How does a binder grip a row of helices whose exposed hydrocarbon side chains lie among hydroxyl groups and charges? It has to displace water from the greasy parts without leaving polar groups buried and unpaired. That is the problem posed by this site on TsaB, the dimerization subunit of the tRNA threonylcarbamoyltransferase complex, here from Alphaproteobacteria.

The target sequence: MNIIALDTVAGASSVAVFSGGKKVYNYRKVLDRGHAEVLIPMMKEAISSVSFEFLDLELIAVTVGPGSFTGIRVGLATARSLSVAAKVPVIGVTSFEAVAASITEKEWAGVPVLIALETRRDDFYLQMFNEARARLGEPKAVGSLDIVSYVSDQLGLQTDILVAGDGAERAVSEIGGRSERFKCRLAASLAGPDAIQVAEIAQESHLSGYACLPAEPFYLRAPHVQVPIKSG

Our starting binder, a nanobody of 120 residues: QVQLVESGGGVVQPGRSLRLSCAASGFIPNPLASGWYRQAPGKQRELVASILVIFDVPNYADSVKGRFTISRDNSKNTMYLQMNSLKPEDTAVYYCATKVVTQYGEYTYWGQGTQVTVSS

Modelled complex:
Amino acid sequence: MNIIALDTVAGASSVAVFSGGKKVYNYRKVLDRGHAEVLIPMMKEAISSVSFEFLDLELIAVTVGPGSFTGIRVGLATARSLSVAAKVPVIGVTSFEAVAASITEKEWAGVPVLIALETRRDDFYLQMFNEARARLGEPKAVGSLDIVSYVSDQLGLQTDILVAGDGAERAVSEIGGRSERFKCRLAASLAGPDAIQVAEIAQESHLSGYACLPAEPFYLRAPHVQVPIKSG
Amino acid sequence: QVQLVESGGGVVQPGRSLRLSCAASGFIPNPLASGWYRQAPGKQRELVASILVIFDVPNYADSVKGRFTISRDNSKNTMYLQMNSLKPEDTAVYYCATKVVTQYGEYTYWGQGTQVTVSS
Repeated sequence: MNIIALDTVAGASSVAVFSGGKKVYNYRKVLDRGHAEVLIPMMKEAISSVSFEFLDLELIAVTVGPGSFTGIRVGLATARSLSVAAKVPVIGVTSFEAVAASITEKEWAGVPVLIALETRRDDFYLQMFNEARARLGEPKAVGSLDIVSYVSDQLGLQTDILVAGDGAERAVSEIGGRSERFKCRLAASLAGPDAIQVAEIAQESHLSGYACLPAEPFYLRAPHVQVPIKSG
Repeated sequence: QVQLVESGGGVVQPGRSLRLSCAASGFIPNPLASGWYRQAPGKQRELVASILVIFDVPNYADSVKGRFTISRDNSKNTMYLQMNSLKPEDTAVYYCATKVVTQYGEYTYWGQGTQVTVSS
């Protein structure tokens, strides 16, 4: 299946292309801003680097958040325009599922996982997953003072936690500073979402026949209203 | 700064053709999609044709498929809509538009519109 995936919601812009069940292209650029300006050329390079043409695409996938309000809009606007032109569906993938998918079975190793993502503030975007990779509790924007209660509410007697995401180091520090209950380990990768995992999730969702997530923004915080956006 | 200017509208008989032009006055960085919209009196503006700029892939509303053709001439920074086999229901103000993606999300530049009237 020919899939293109996009991620622009955090500290990077990334593109991945899958064909025949395999990754055939990927590129990720770390940047503070300018996600829109780099994404278009990155997609052009991605399609020119593979053995099939744009109209041979069968699925489009995009990170829907949480993350930067502008970054979410950049990715969604682009994915929707590709969908119209290629006449193929768009699957939405959350930042939490994308980061969770980067964690190997070996590394997950029968413990709950906390995905901690940076915001532009002192809080975190948090979601827990149990040892079977299922969501524990609801995703939430959580301040530093409340991180221990958030984690405690999801766990019974368990004390071992694997922490991943671009906020993971800060999350472990805040938990350790407020409680001695938990044994936190950092995942090998501390990155935010990547288009590679977005493509993997989209392919798995499509092949399994489960309903695809809509390509709609996933906000944990109300966006600021901007000067009118007309193309949506 | 950037302005889109339509031309080529007018009054024509059913079955005839018109060619609309849309010239951009200025640089539009990283355009995502360009297209033509139309608005008849008392109706909402609707998409007629669009083109995904980076891959040069057109798309058409069902009501105009096979009759209308969108194209671009990058050397002249101009987009065209060739309208063949015109019908009275094609009567509308036609607008060109270019969608870009900015640090604030999507933004669309709009032209001022050009009238197309198809009548006997």

Numbering runs sequentially along each chain, with no antibody scheme. Every structure and outcome here is computed, and none has been checked by experiment. We compare each variant with the working design, meaning the best one so far.

## I54W in CDR2

Can we order I54W without worrying about losing binding? No, predicted binding drops sharply. The binder's Ile54 rests against Ile40 and Met43 of the target, and with tryptophan there is no reliable binding pose. Both side chains are hydrophobic, so the likely trouble is the bulk of the indole ring. We keep the starting design.

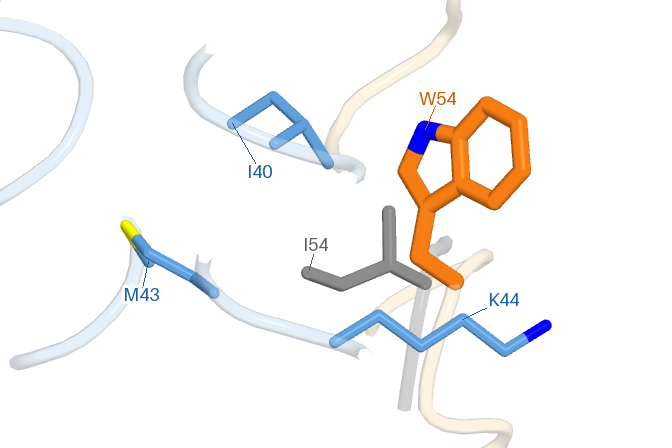
I54W beside target Ile40, Met43 and Lys44, with the old side chain in gray, the new one in orange and target residues in blue. Here and below, any dashes link polar atoms that lie close in one sampled model; only those that persist from model to model count as bonds in the text.

## L32S in CDR1

Does L32S improve binding to the target? No, it makes predicted binding far worse. Leucine spans the target's Ile40, Thr78 and Ser81, whereas the serine variant cannot be placed with confidence. A short, polar side chain presumably leaves that surface uncovered, and Leu32 stays.

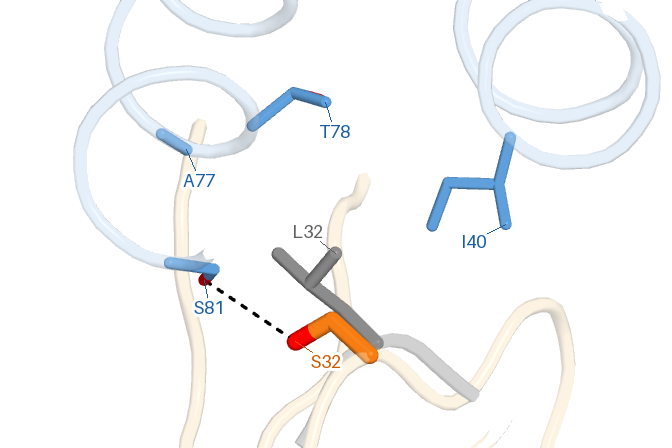
L32S with target Ile40, Ala77, Thr78 and Ser81.

## V101D in CDR3

Where does V101D belong: stronger binder, weaker binder or no change? A much weaker binder, by prediction. Valine lies against the target's Ala36 and Val74, and aspartate yields no dependable pose. Neither neighbor's side chain can pair with a carboxylate, so the cost of stripping away its water probably goes unpaid. We set this variant aside.

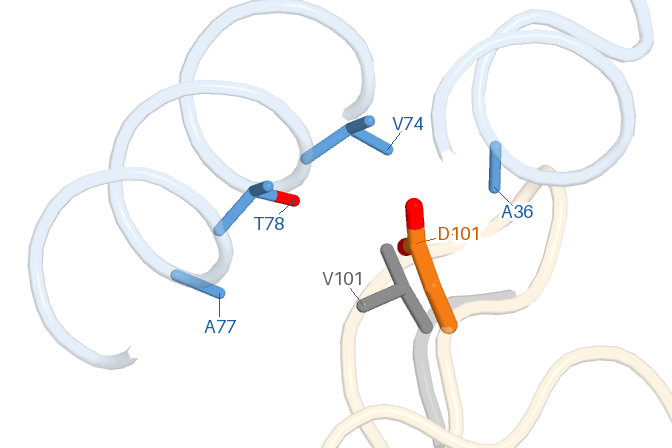
V101D laid onto the earlier design's pose, with target Ala36, Val74, Ala77 and Thr78.

## L52V in CDR2

Would you rate L52V positive, negative or null for affinity? Strongly negative, as computed. The binder's Leu52 nestles among target Phe54, Ser81, Leu82 and Ala85, but with valine the docking becomes uncertain. Valine is a carbon shorter and branches nearer the backbone, so it may not reach into this hollow. We retain leucine.

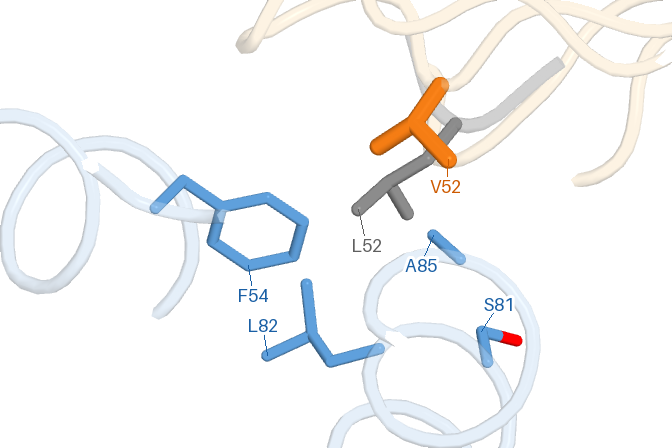
L52V among target Phe54, Ser81, Leu82 and Ala85.

## T108R in CDR3

Would you expect T108R to loosen the binder's hold? No, the modelled hold is about the same. Threonine has no consistent target contact, and arginine only grazes the target's Ser231, probably staying mostly in water. Elsewhere, binder Val101 loses its contact with target Ala36. The working design is unchanged.

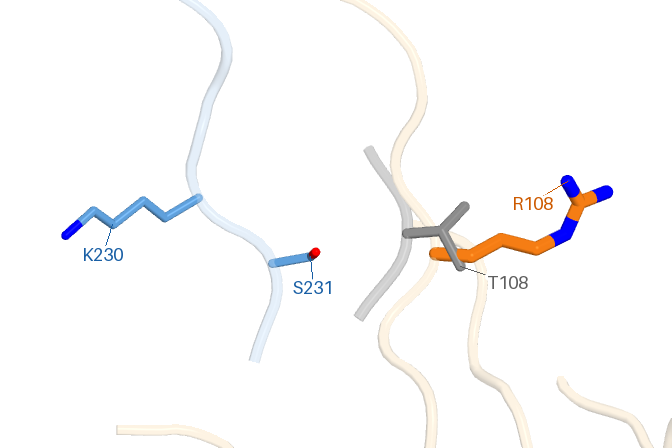
T108R near target Lys230 and Ser231.

## N30L in CDR1

Can anyone tell me whether N30L tends to improve or spoil binding? It seems to do neither in the prediction. Asparagine brushes the target's Glu37 and Ile40, while leucine settles against Glu37. However, binder Leu32 parts from target Ile40, and binder Val57 from target Leu55. The gain and losses may cancel, and we keep Asn30.

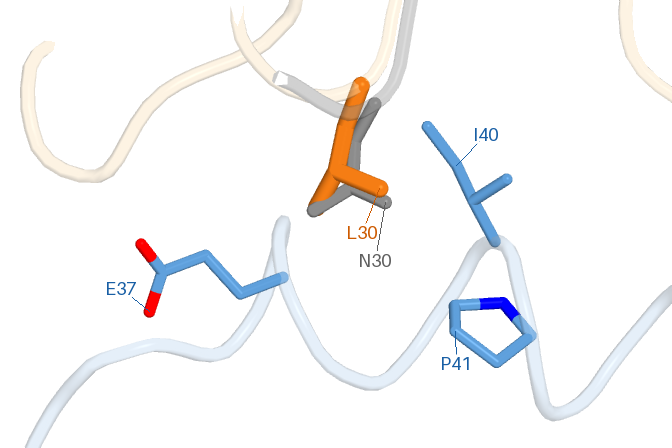
N30L beside target Glu37, Ile40 and Pro41.

## V101L in CDR3

Can we make V101L without fear of losing binding? Yes, predicted binding improves greatly. Leucine keeps valine's contacts with target Ala36 and Val74 and also reaches Ile40. Together with the aspartate result, this suggests a nonpolar recess that valine only partly fills.

Other contacts shift too. Binder Asn30 gains a hydrogen bond to the backbone of target Ala36, and binder Glu106 forms a salt bridge with target Arg73. Binder Val57 leaves target Leu55, and hydrogen bonds disappear between binder Asn59 and target Lys87 and between the backbone of binder Gln103 and target Thr70. The benefit may therefore involve resettling as well as local packing. V101L enters the working design.

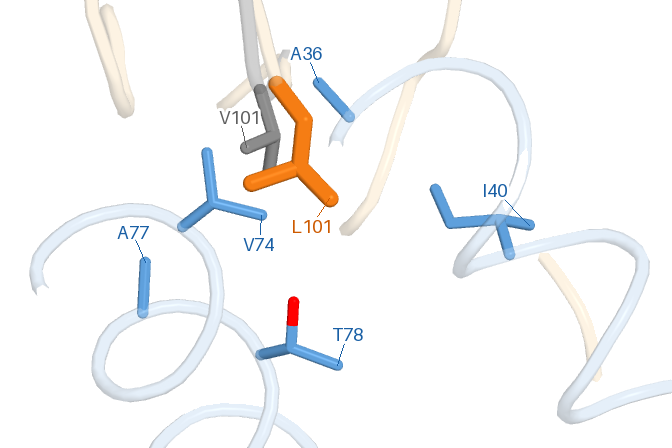
V101L with target Ala36, Ile40, Val74, Ala77 and Thr78.

## I54V in CDR2

Does I54V improve binding? Yes, it is predicted to. Isoleucine touches the target's Ile40 and Met43, while valine keeps Ile40 and trades Met43 for Lys44, whose long hydrocarbon stem also offers a packing surface. Recall the tryptophan: both results fit a cramped spot that suits a compact side chain. The working design now carries I54V/V101L.

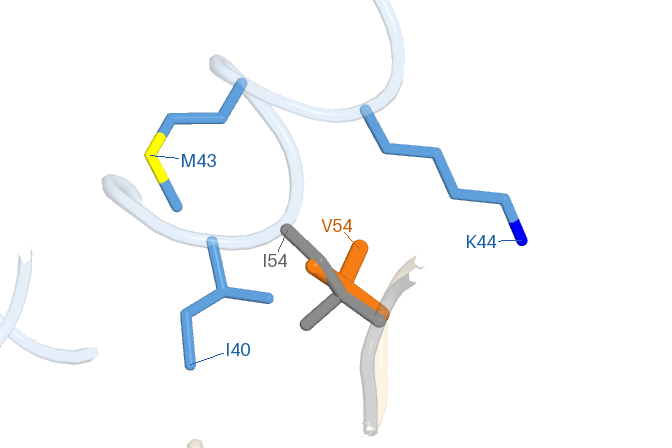
I54V beside target Ile40, Met43 and Lys44.

## Y107E in CDR3

Which bin takes Y107E: stronger, weaker or no change? No appreciable change is predicted. Neither tyrosine nor glutamate holds a steady contact in this comparison. Binder Asn30 and Leu32 gain contacts with target Glu37 and Ala77, respectively, and the backbone of binder Gln103 bonds again to target Thr70. Against that, the salt bridge to target Arg73 goes. These shifts may balance, and we keep tyrosine.

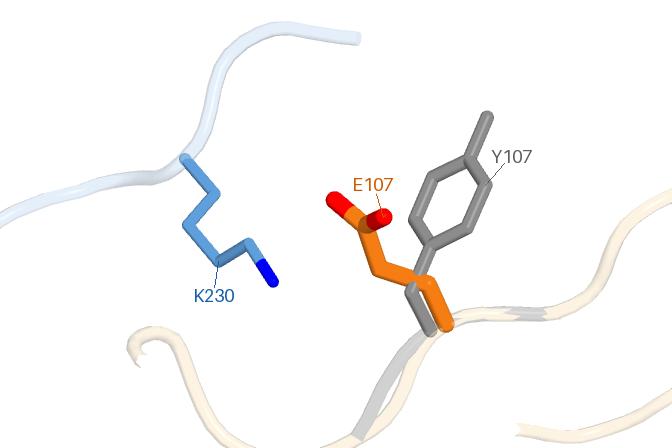
Y107E near target Lys230.

## L32Y in CDR1

Is L32Y positive, negative or null for affinity? Negative by a wide margin, the prediction says. Leucine's fit against target Ile40, Thr78 and Ser81 gives way to a complex with no trustworthy pose. Serine seemed too small and polar here, and tyrosine is probably too large and rigid. Leu32 remains.

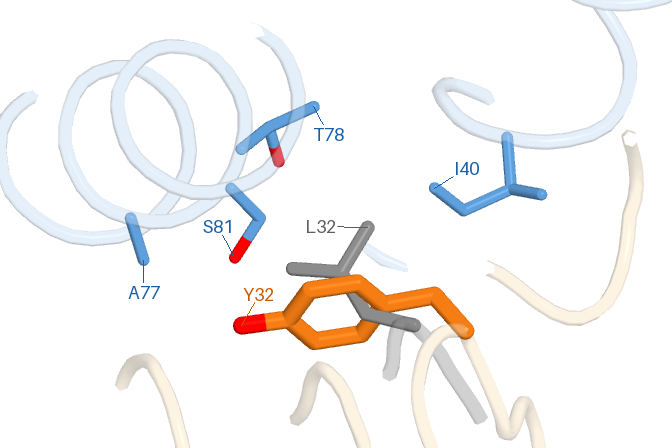
L32Y with target Ile40, Ala77, Thr78 and Ser81.

## K99L in CDR3

Would you expect K99L to loosen the hold? No, it tightens the modelled hold. Binder Lys99 forms a hydrogen bond with target Ser81 in the starting design, but only skims it in the working design, and leucine does likewise. The contacts do not explain the gain, though removing a poorly paired charge might make this spot cheaper to bury. We carry I54V/K99L/V101L forward.

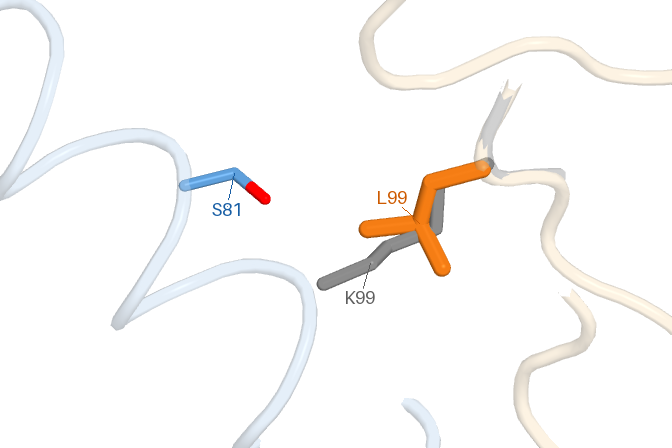
K99L beside target Ser81.

## Y104A in CDR3

Who can say whether Y104A improves or spoils binding? As computed, it seems to do neither. Tyrosine leans on Val227 and Pro228 in a target loop, whereas alanine makes only a glancing contact with target Thr70. The loop contact apparently contributes little, a reminder that touching the target need not mean holding it. We leave tyrosine in place.

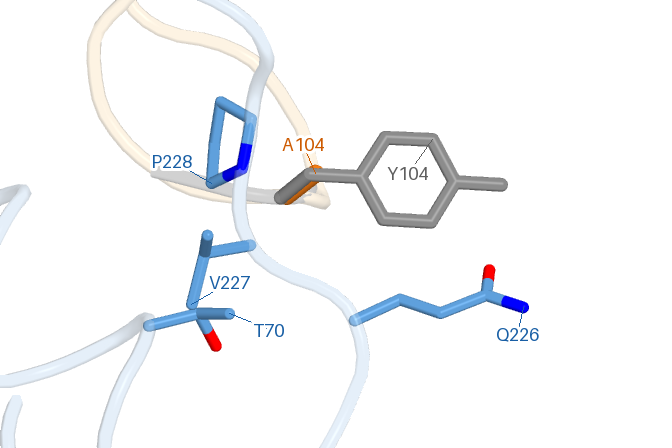
Y104A with target Thr70, Gln226, Val227 and Pro228.

## Q103E in CDR3

Could we order Q103E and expect to keep binding? Yes, predicted binding holds steady. Glutamine just brushes the target's Ala36 and Thr70, and glutamate brushes only Thr70. The new charge can probably remain in water at this edge of the interface. The working design keeps glutamine.

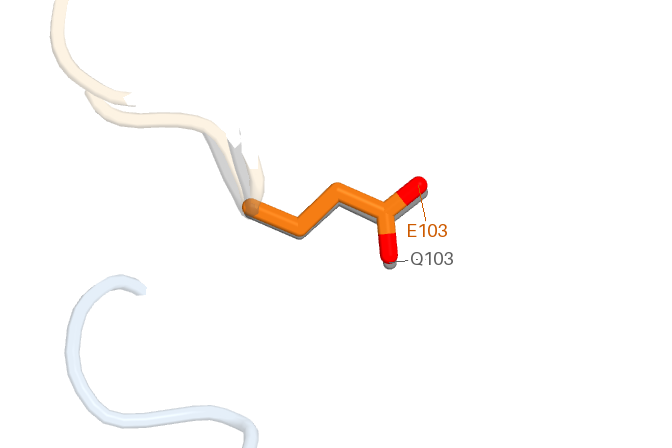
Q103E, with no target residue close enough to be drawn.

## L32I in CDR1

Does L32I improve binding to the target? No, it is predicted to be roughly neutral. Isoleucine keeps leucine's contact with target Ile40 but gives up Thr78 and Ser81. Set beside serine and tyrosine, this suggests that a medium-sized aliphatic side chain matters more than those particular polar neighbors. We keep leucine.

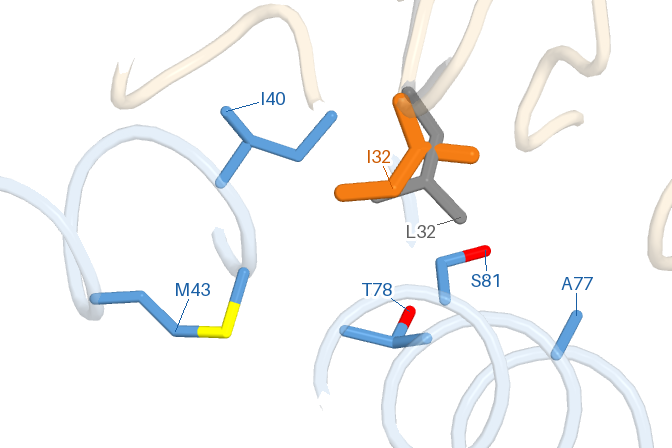
L32I with target Ile40, Met43, Ala77, Thr78 and Ser81.

## What does this target want?

The best design overall is I54V/K99L/V101L, which ranks far above the start in predicted binding and has a confidently modelled interface.

Its sequence: QVQLVESGGGVVQPGRSLRLSCAASGFIPNPLASGWYRQAPGKQRELVASILVVFDVPNYADSVKGRFTISRDNSKNTMYLQMNSLKPEDTAVYYCATLVLTQYGEYTYWGQGTQVTVSS

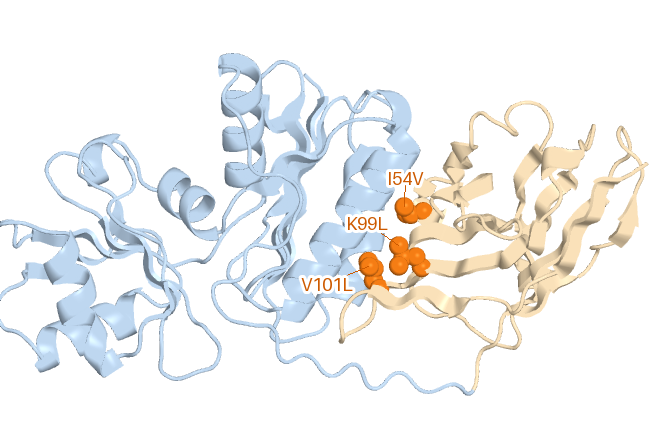
The whole final complex, with the target in pale blue, the binder in pale orange and the side chains of I54V/K99L/V101L as orange spheres.

The predictions favor closely sized aliphatic side chains against the target's helices. Binder position 32 takes leucine or isoleucine against target Ile40, and position 52 prefers leucine among target Phe54, Ser81, Leu82 and Ala85. Among the residues tried, binder position 54 does best with valine against target Ile40 and Lys44, and position 101 with leucine across target Ala36, Ile40 and Val74. Leucine is also favored over lysine at binder position 99, for less clear reasons.

Binder Phe55 and Val57 extend the nonpolar surface, while binder Asn59 and Glu106 pair with target Lys87 and Arg73 in the final model, but no substitution tests these four. Binder positions 30, 103, 104, 107 and 108 each tolerate the one substitution tried.

What should we avoid? The predictions disfavor large aromatics at binder positions 32 and 54, serine at 32, shortening to valine at 52 and a negative charge at 101. They favor hydrophobic residues at the center, each of a size that suits its own spot.